# Nanobody variants against a carboxymuconolactone decarboxylase family protein

The target is a carboxymuconolactone decarboxylase family protein from Bacilli.

Target sequence: MFNDSKNEGSFLIDRLFGNDAEATRILLNGDFADVERYITEFSFGEVYMREGLNLEVREIITLTVLIAIGASKGQLRMHIKSLLKLGLSKKDVAEVIIQTLPNVGFPKVLDAIGVAKTVFSE

Starting nanobody, numbered sequentially rather than by an antibody scheme: EVQLQASGGGLVQPGGSLRLSCAASGISVRTYTMSWYRQAPGKQREVVATIFSGGTALYQDSVEGRFTISRDMAKNTVYLQMNSLKPEDTAVYFCNARYNNGNITSYWGQGTQVTVSS

A model of the two together, with the target as the first chain:
Amino acid sequence: MFNDSKNEGSFLIDRLFGNDAEATRILLNGDFADVERYITEFSFGEVYMREGLNLEVREIITLTVLIAIGASKGQLRMHIKSLLKLGLSKKDVAEVIIQTLPNVGFPKVLDAIGVAKTVFSE
Amino acid sequence: EVQLQASGGGLVQPGGSLRLSCAASGISVRTYTMSWYRQAPGKQREVVATIFSGGTALYQDSVEGRFTISRDMAKNTVYLQMNSLKPEDTAVYFCNARYNNGNITSYWGQGTQVTVSS
Repeated sequence: MFNDSKNEGSFLIDRLFGNDAEATRILLNGDFADVERYITEFSFGEVYMREGLNLEVREIITLTVLIAIGASKGQLRMHIKSLLKLGLSKKDVAEVIIQTLPNVGFPKVLDAIGVAKTVFSE
Repeated sequence: EVQLQASGGGLVQPGGSLRLSCAASGISVRTYTMSWYRQAPGKQREVVATIFSGGTALYQDSVEGRFTISRDMAKNTVYLQMNSLKPEDTAVYFCNARYNNGNITSYWGQGTQVTVSS
């Protein structure tokens, strides 16, 4: 069977992240190429392509999880930018980040706010 | 039985337009993720445009602004309006219907040839 998950996953990554995905691609080159395939085929080609939730809702969930676990600035930047590309306003993205305060707390949310302000000024 | 019938290809000069159609039976274009792929000679098949069941449409960077994917629910048909065609758009175009609710279901139409040449 033609591997739809690879093709759709690659397409979605390109449209959501564009050049920002390049650093991860370089990181995973060589010995970790299977991890890049899992991201492309499983995360984006399968989970993100599931029926039941709109793509922008799936990206909102991802950003909130990344904030909660204290993901790197690079990861937060990628997902904040993708929400803007999917049509959320800067105000909408700010509301997503603020919504995480009750259950995540200030230290990680302040980090996310810092990244968001940098993205918003670009 | 599920069938996807792609049509509307042809020979066109650079700068011209074509409208591809993908008539579906056995599935709903409203509930499936519908995509157009293309394959140029000697190249791998690539995604050109995807419209999700919720209506979000995404486009390959090289065609964004020139191509539009759309659906007609009454005719159960997906379209690809291709404007400002370039020789690089020459390929066989395929429509694809994909549904994932834990099990992945995918169907392919027969290709339709698009040739952009002076």

Nothing here is measured; every structure and every effect on binding is a computed prediction.

## Y99F+S106A

With Y99F+S106A, predicted binding deteriorates versus the starting design. Both mutations remove a hydroxyl from the binder's CDR3. Phe99 still rests against target Glu51, but Ala106 cannot make the serine's hydrogen bond to target Asp4. Binder Thr50 also loses its hydrogen bond to target Glu8, so reduced polar contact may explain the decline.

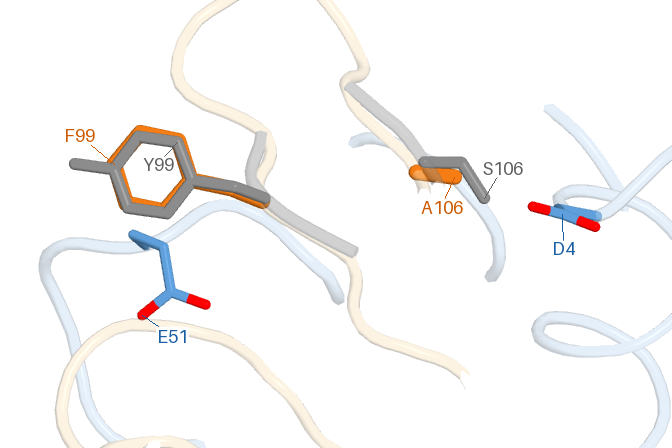
Y99F+S106A beside target Asp4 and Glu51, with old side chains gray, new ones orange and target residues blue. Dashes in these pictures mark polar contacts in a single prediction; the text counts only contacts that most of the models share.

## T31G+S53R

T31G+S53R likely disfavors complex formation. In CDR1, Gly31 gives up a faint contact with target Glu51, while in CDR2, Arg53 replaces the serine's hydrogen bond to that glutamate with a salt bridge. Binder Thr50 again loses its bond to target Glu8. The new charge pair apparently does not offset the other changes.

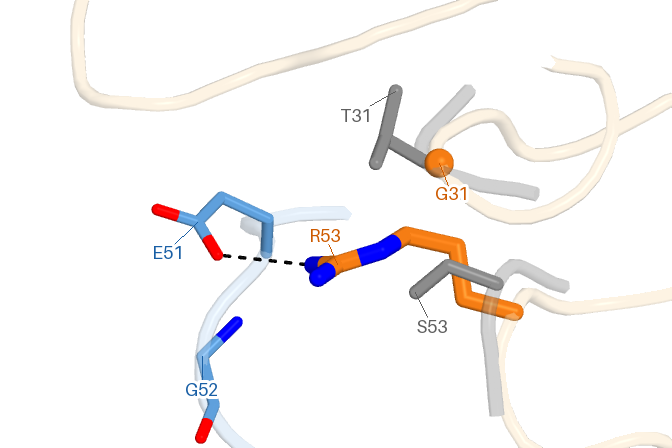
T31G+S53R beside target Glu51 and Gly52.

## N100D+G102E

With N100D+G102E, the binder is expected to bind less tightly. In CDR3, Asn100 hydrogen-bonds to the target backbone at Glu46 and Glu51, whereas Asp100 only grazes target Arg50. Glu102 makes no lasting contact. CDR1 gains some contacts, but the added carboxylates probably suit this glutamate-rich surface poorly.

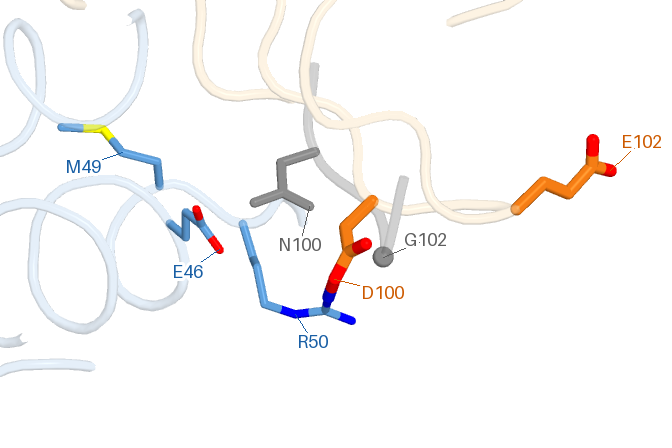
N100D+G102E with target Glu46, Met49 and Arg50.

## S53R+T56R

S53R+T56R, applied to the starting design, yields a looser predicted binder. In CDR2, Arg56 turns a marginal contact with target Glu56 into a salt bridge and reaches target Leu86. Arg53 lies against target Glu51 without the serine's hydrogen bond. Both variants containing S53R fare worse, which casts suspicion on that mutation without isolating it.

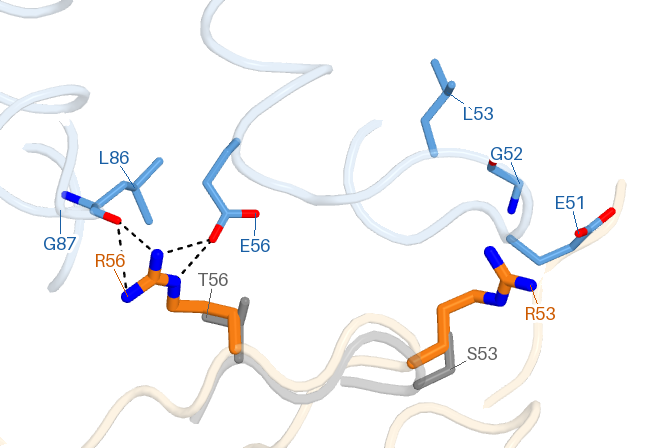
S53R+T56R with target residues including Glu51, Glu56 and Leu86.

## Y59L+S106R

As a variant of the starting design, Y59L+S106R is predicted to be a stronger binder. Where Ser106 only hydrogen-bonds to target Asp4, Arg106 forms salt bridges with target Asp4 and Glu8 and a hydrogen bond to target Ser5. Binder Arg98 also pairs with Glu8, while binder Ser35 and Thr50 lose their bonds to it.

In CDR2, Leu59 keeps the backbone hydrogen bond to target Arg15. Charge pairing plausibly helps, although either mutation could contribute. Both are carried forward.

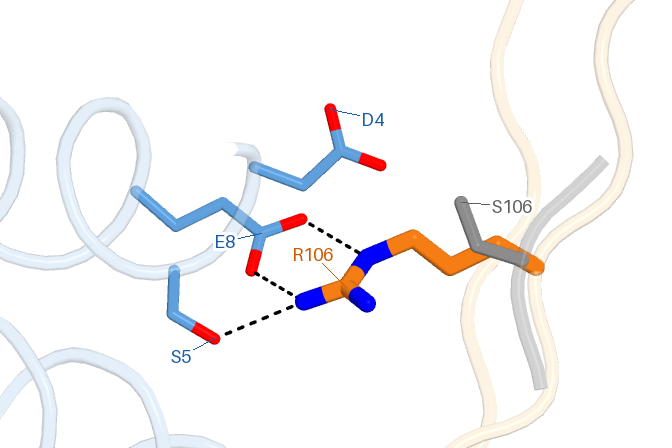
S106R with target Asp4, Ser5 and Glu8.

## N101Y+R106N

N101Y+R106N is likely highly detrimental to binding relative to the best design so far. Neutral Asn106 hydrogen-bonds to target Asp4 but lacks the arginine's salt bridges, and binder Arg98 loses its own bridge to target Glu8. In CDR3, Tyr101 only skims the target near Arg50, much as the asparagine does. Lost charge pairing, the bulky tyrosine or both may be responsible.

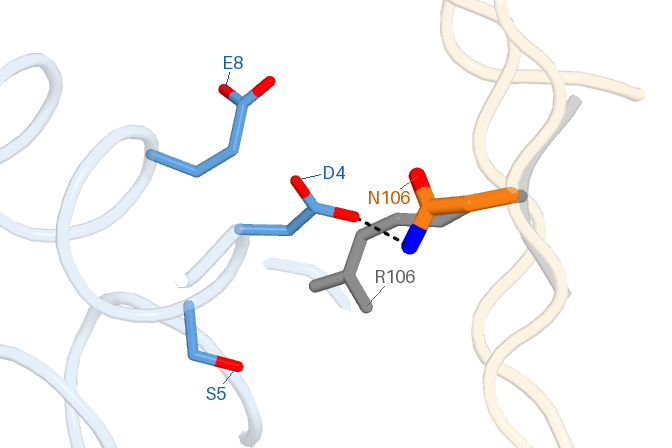
R106N with target Asp4, Ser5 and Glu8.

## L59Q+N101E

With L59Q+N101E, modelled binding deteriorates versus the best design so far. Gln59 preserves the backbone bond to target Arg15, while Glu101 loses a light contact with target Arg50. Neighboring binder Asn100 no longer bonds to the target backbone at Glu46 and Glu51, suggesting that negative charge unsettles this stretch of CDR3.

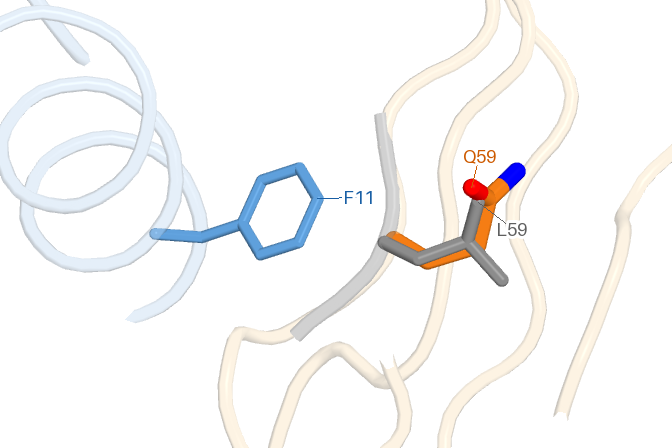
L59Q beside target Phe11.

## L58I+L59Y

L58I+L59Y likely disfavors complex formation. In CDR2, Ile58 keeps the leucine's contacts with target Phe11 and Arg15 and adds target Leu12. The restored Tyr59 makes the same backbone bond to Arg15 as Leu59. These contacts do not explain the decline.

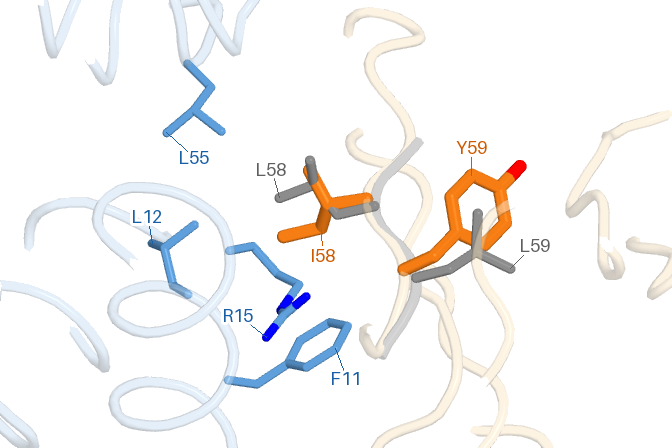
L58I+L59Y with target Phe11, Leu12, Arg15 and Leu55.

## F52Y+Y99K

With F52Y+Y99K, the binder is expected to bind more tightly. In CDR2, Tyr52 covers target Met49 and Leu55 as the phenylalanine does. Lys99 stays against target Glu51 and adds a salt bridge, while binder Thr33 and Ser53 lose their hydrogen bonds to that residue.

Binder Thr56 and Asn101 also settle against target Leu55 and Glu51, respectively. The gain may come from the charge pair, the added packing or both. This variant becomes the best design so far.

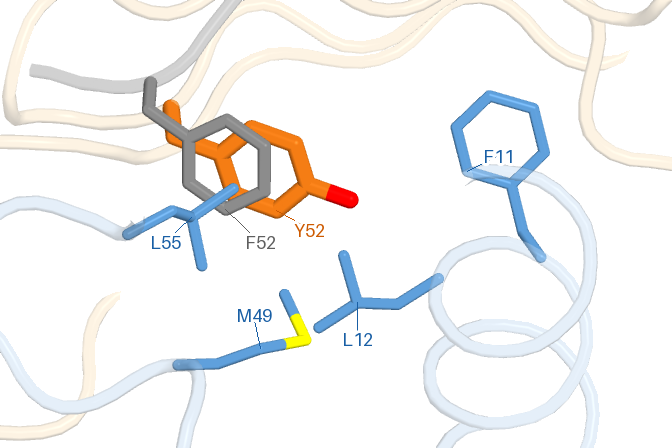
F52Y with target Phe11, Leu12, Met49 and Leu55.

## T31V+R106L

T31V+R106L yields a binder predicted to be about equivalent to the best design so far, and is not adopted. Val31, like the threonine, hardly meets target Glu51. Leu106 rests on target Asp4 without the arginine's salt bridges, while binder Ser35 and Tyr37 regain hydrogen bonds to target Glu8. These may compensate, so a charge at binder position 106 appears dispensable in this setting.

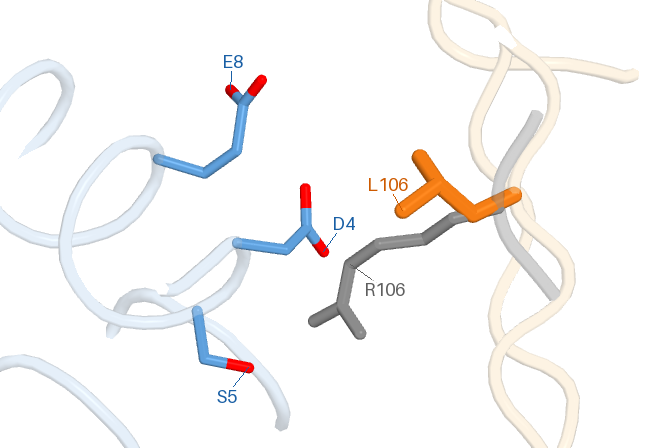
R106L with target Asp4, Ser5 and Glu8.

## T33V+G102M

As a variant of the best design so far, T33V+G102M is a much weaker predicted binder. Val33 in CDR1 and Met102 in CDR3 only brush target Met49 and Arg50, respectively, like the residues they replace. Binder Asn100 loses its bond to the target backbone at Glu51 and gains one at Gly45. Replacing a flexible glycine may reshape the loop, but the contacts hardly account for so large a drop.

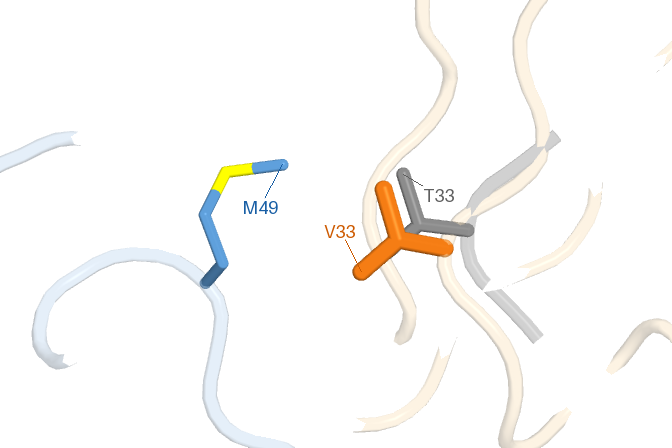
T33V beside target Met49.

## T50A+L58I

T50A+L58I is likely very harmful to binding. In CDR2, Thr50 sits against target Phe11, which the shorter Ala50 scarcely reaches. Ile58 retains the leucine's contacts with target Phe11 and Arg15. Poorer cover of the aromatic ring is a plausible cause, although L58I also appears in an earlier unfavorable variant.

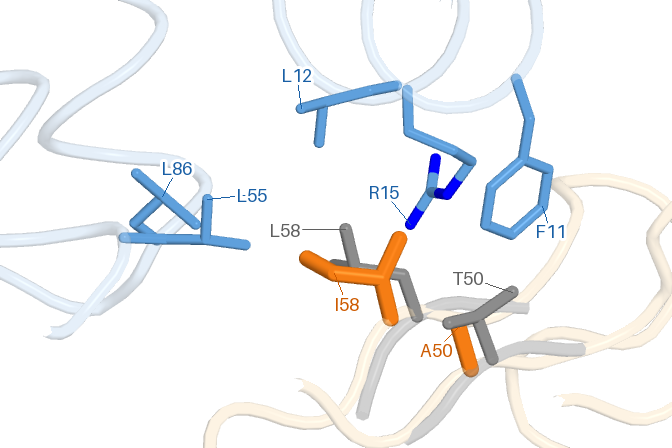
T50A+L58I with target residues including Phe11, Leu12 and Arg15.

## Y52F+T56H

With Y52F+T56H, computed binding deteriorates sharply. Phe52 still contacts target Met49 and Leu55, but His56 loses the threonine's packing against Leu55 and its hydrogen bond to target Glu56. The salt bridge from binder Lys99 to target Glu51 also disappears. The histidine ring may fit poorly, though its effect cannot be separated from the loss of the tyrosine hydroxyl.

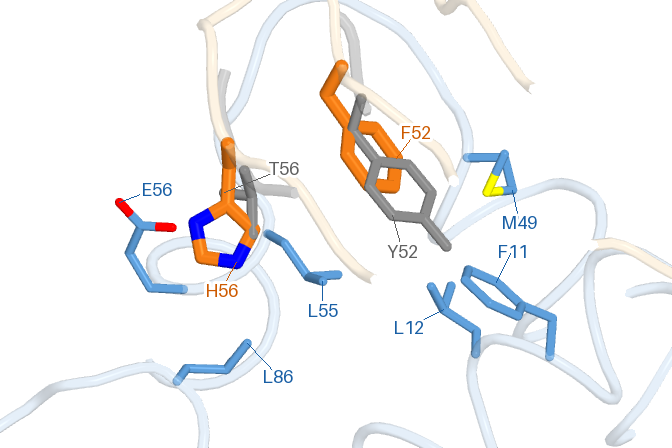
Y52F+T56H with target residues including Met49, Leu55, Glu56 and Leu86.

## T33V+N101Y

T33V+N101Y likely disfavors complex formation strongly. Val33 makes firmer contact with target Met49, but Tyr101 gives up the asparagine's contact with target Glu51 and only grazes target Arg50. Binder Lys99 and Asn100 also lose contacts with Glu51. Each mutation occurs in another strongly unfavorable variant, so neither can take sole blame.

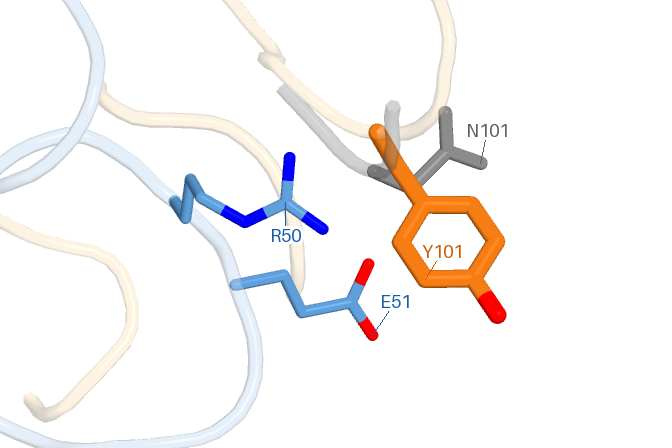
N101Y beside target Arg50 and Glu51.

## L58A+N100R

With L58A+N100R, the binder is expected to bind far less tightly. Ala58 still touches target Phe11 and Arg15 but offers less nonpolar surface than leucine. Arg100 exchanges a hydrogen bond to the backbone of target Glu46 for a salt bridge with its side chain, and binder Ile104 loses contact with that residue. Poorer packing may outweigh the new charge pair.

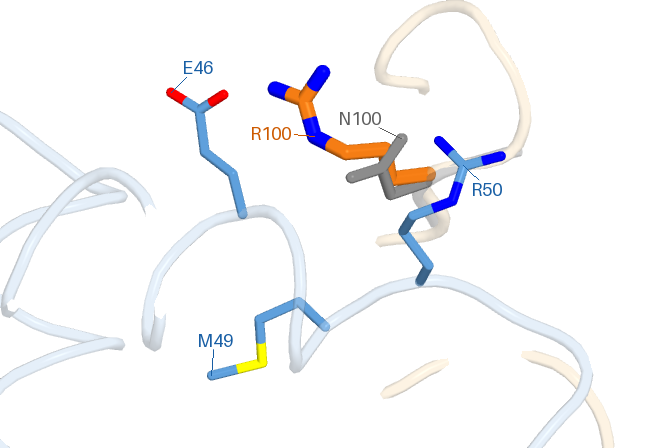
N100R with target Glu46, Met49 and Arg50.

## L59R+N101G

L59R+N101G, applied to the best design so far, yields a looser predicted binder. Arg59 keeps the backbone bond to target Arg15, but binder Glu64 loses its salt bridge to that residue, perhaps because the new arginine competes for it. Gly101, lacking a side chain, gives up the packing against target Glu51.

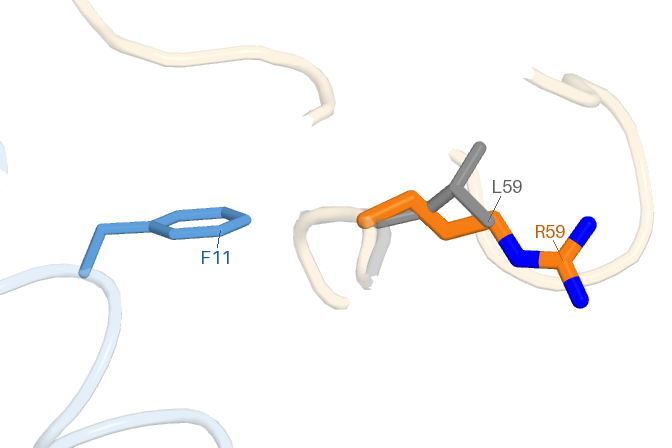
L59R beside target Phe11.

## T50Y+K99H

As a variant of the best design so far, T50Y+K99H is predicted to bind about equally well, and is not retained. Tyr50 keeps the contact with target Phe11 and extends to target Met49. His99 stays against target Glu51 without the lysine's salt bridge, while binder Thr33 gains a hydrogen bond there. Gains and losses may roughly cancel.

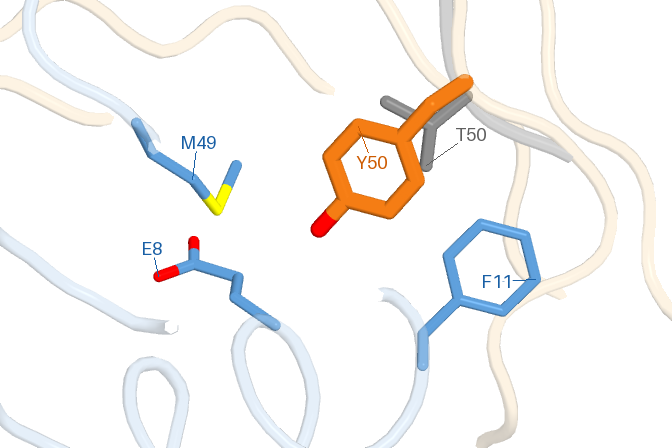
T50Y with target Glu8, Phe11 and Met49.

## R98Y+N100T

R98Y+N100T is likely beneficial for binding relative to the best design so far. In CDR3, Tyr98 keeps the arginine's contacts with target Glu8, Met49 and the Gly45 backbone. It gives up the salt bridge to Glu8 and a bond to the Met49 backbone, but hydrogen-bonds to target Ser5.

Thr100 lies against target Glu46 and bonds to the target backbone at Glu46 and Arg50, rather than Glu46 and Glu51. Binder Lys99 also loses its salt bridge, suggesting that shape and hydrogen bonding matter more here than charge. Both mutations are carried forward.

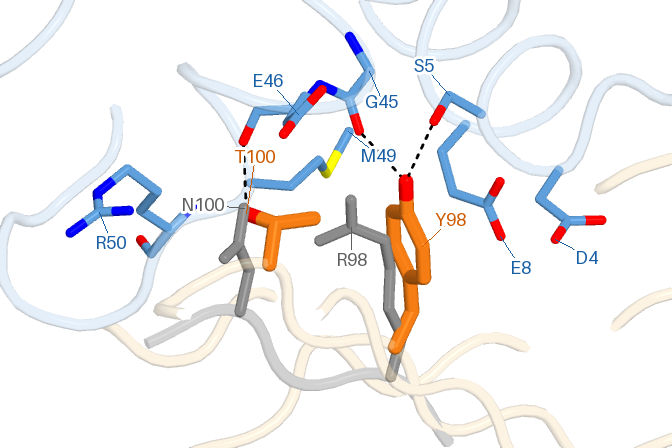
R98Y+N100T with target residues including Ser5, Glu8, Gly45, Glu46, Met49 and Arg50.

## S53A+I104L

With S53A+I104L, predicted binding deteriorates versus the best design so far. Ala53 in CDR2 remains against target Glu51, and Leu104 in CDR3 remains against target Glu46. The lost hydroxyl or altered branching could matter, but the unchanged contacts offer no explanation.

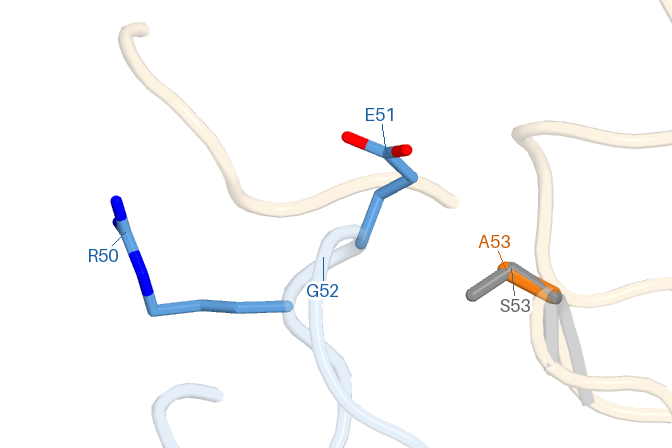
S53A with target Arg50, Glu51 and Gly52.

## F52Y+Y59L+R98Y+Y99K+N100T+S106R

The best design overall combines these retained mutations. It is predicted to bind far better than the starting nanobody, and its interface is modelled with confidence.

Final sequence: EVQLQASGGGLVQPGGSLRLSCAASGISVRTYTMSWYRQAPGKQREVVATIYSGGTALLQDSVEGRFTISRDMAKNTVYLQMNSLKPEDTAVYFCNAYKTNGNITRYWGQGTQVTVSS

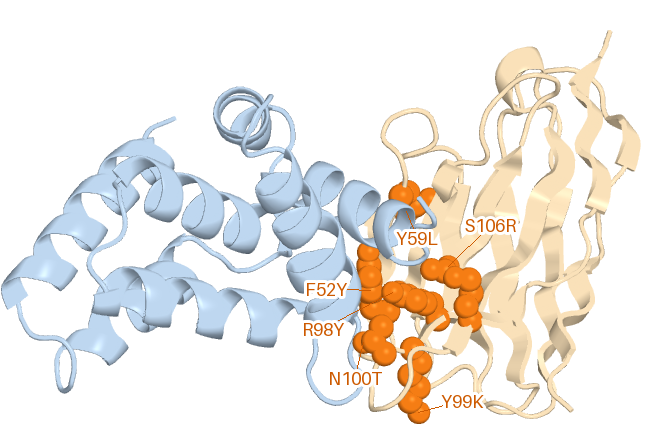
The whole final complex, with the target pale blue, the binder pale orange and side chains that differ from the start as orange spheres.

## What the target wants from a binder

The predictions favor close packing and well-placed polar groups, although mutations always come in pairs, so single-residue preferences are inferences. Against target Asp4, Ser5 and Glu8, they favor binder Arg106, Tyr98 and framework Tyr37, with leucine apparently tolerated at 106. Along the target stretch from Gly45 to Glu51, they favor the small, neutral binder residues Thr100 and Asn101, which hydrogen-bond to the backbone.

The target's nonpolar Phe11, Met49 and Leu55 suit an aromatic ring at binder position 52, leucine at 58, and threonine at 50 and 56, with tyrosine a possible alternative at 50. Target Arg15 pairs with binder Asp61 and Glu64 and bonds to the backbone of binder Leu59.

The predictions disfavor variants with acidic residues at binder positions 100 to 102, bulky replacements at 101 or 102, valine at 33, or substitutes for Leu58. Positive charge is no general remedy for this acidic surface: variants with arginine at binder position 53, 56 or 100 can gain salt bridges and still be predicted to bind less well.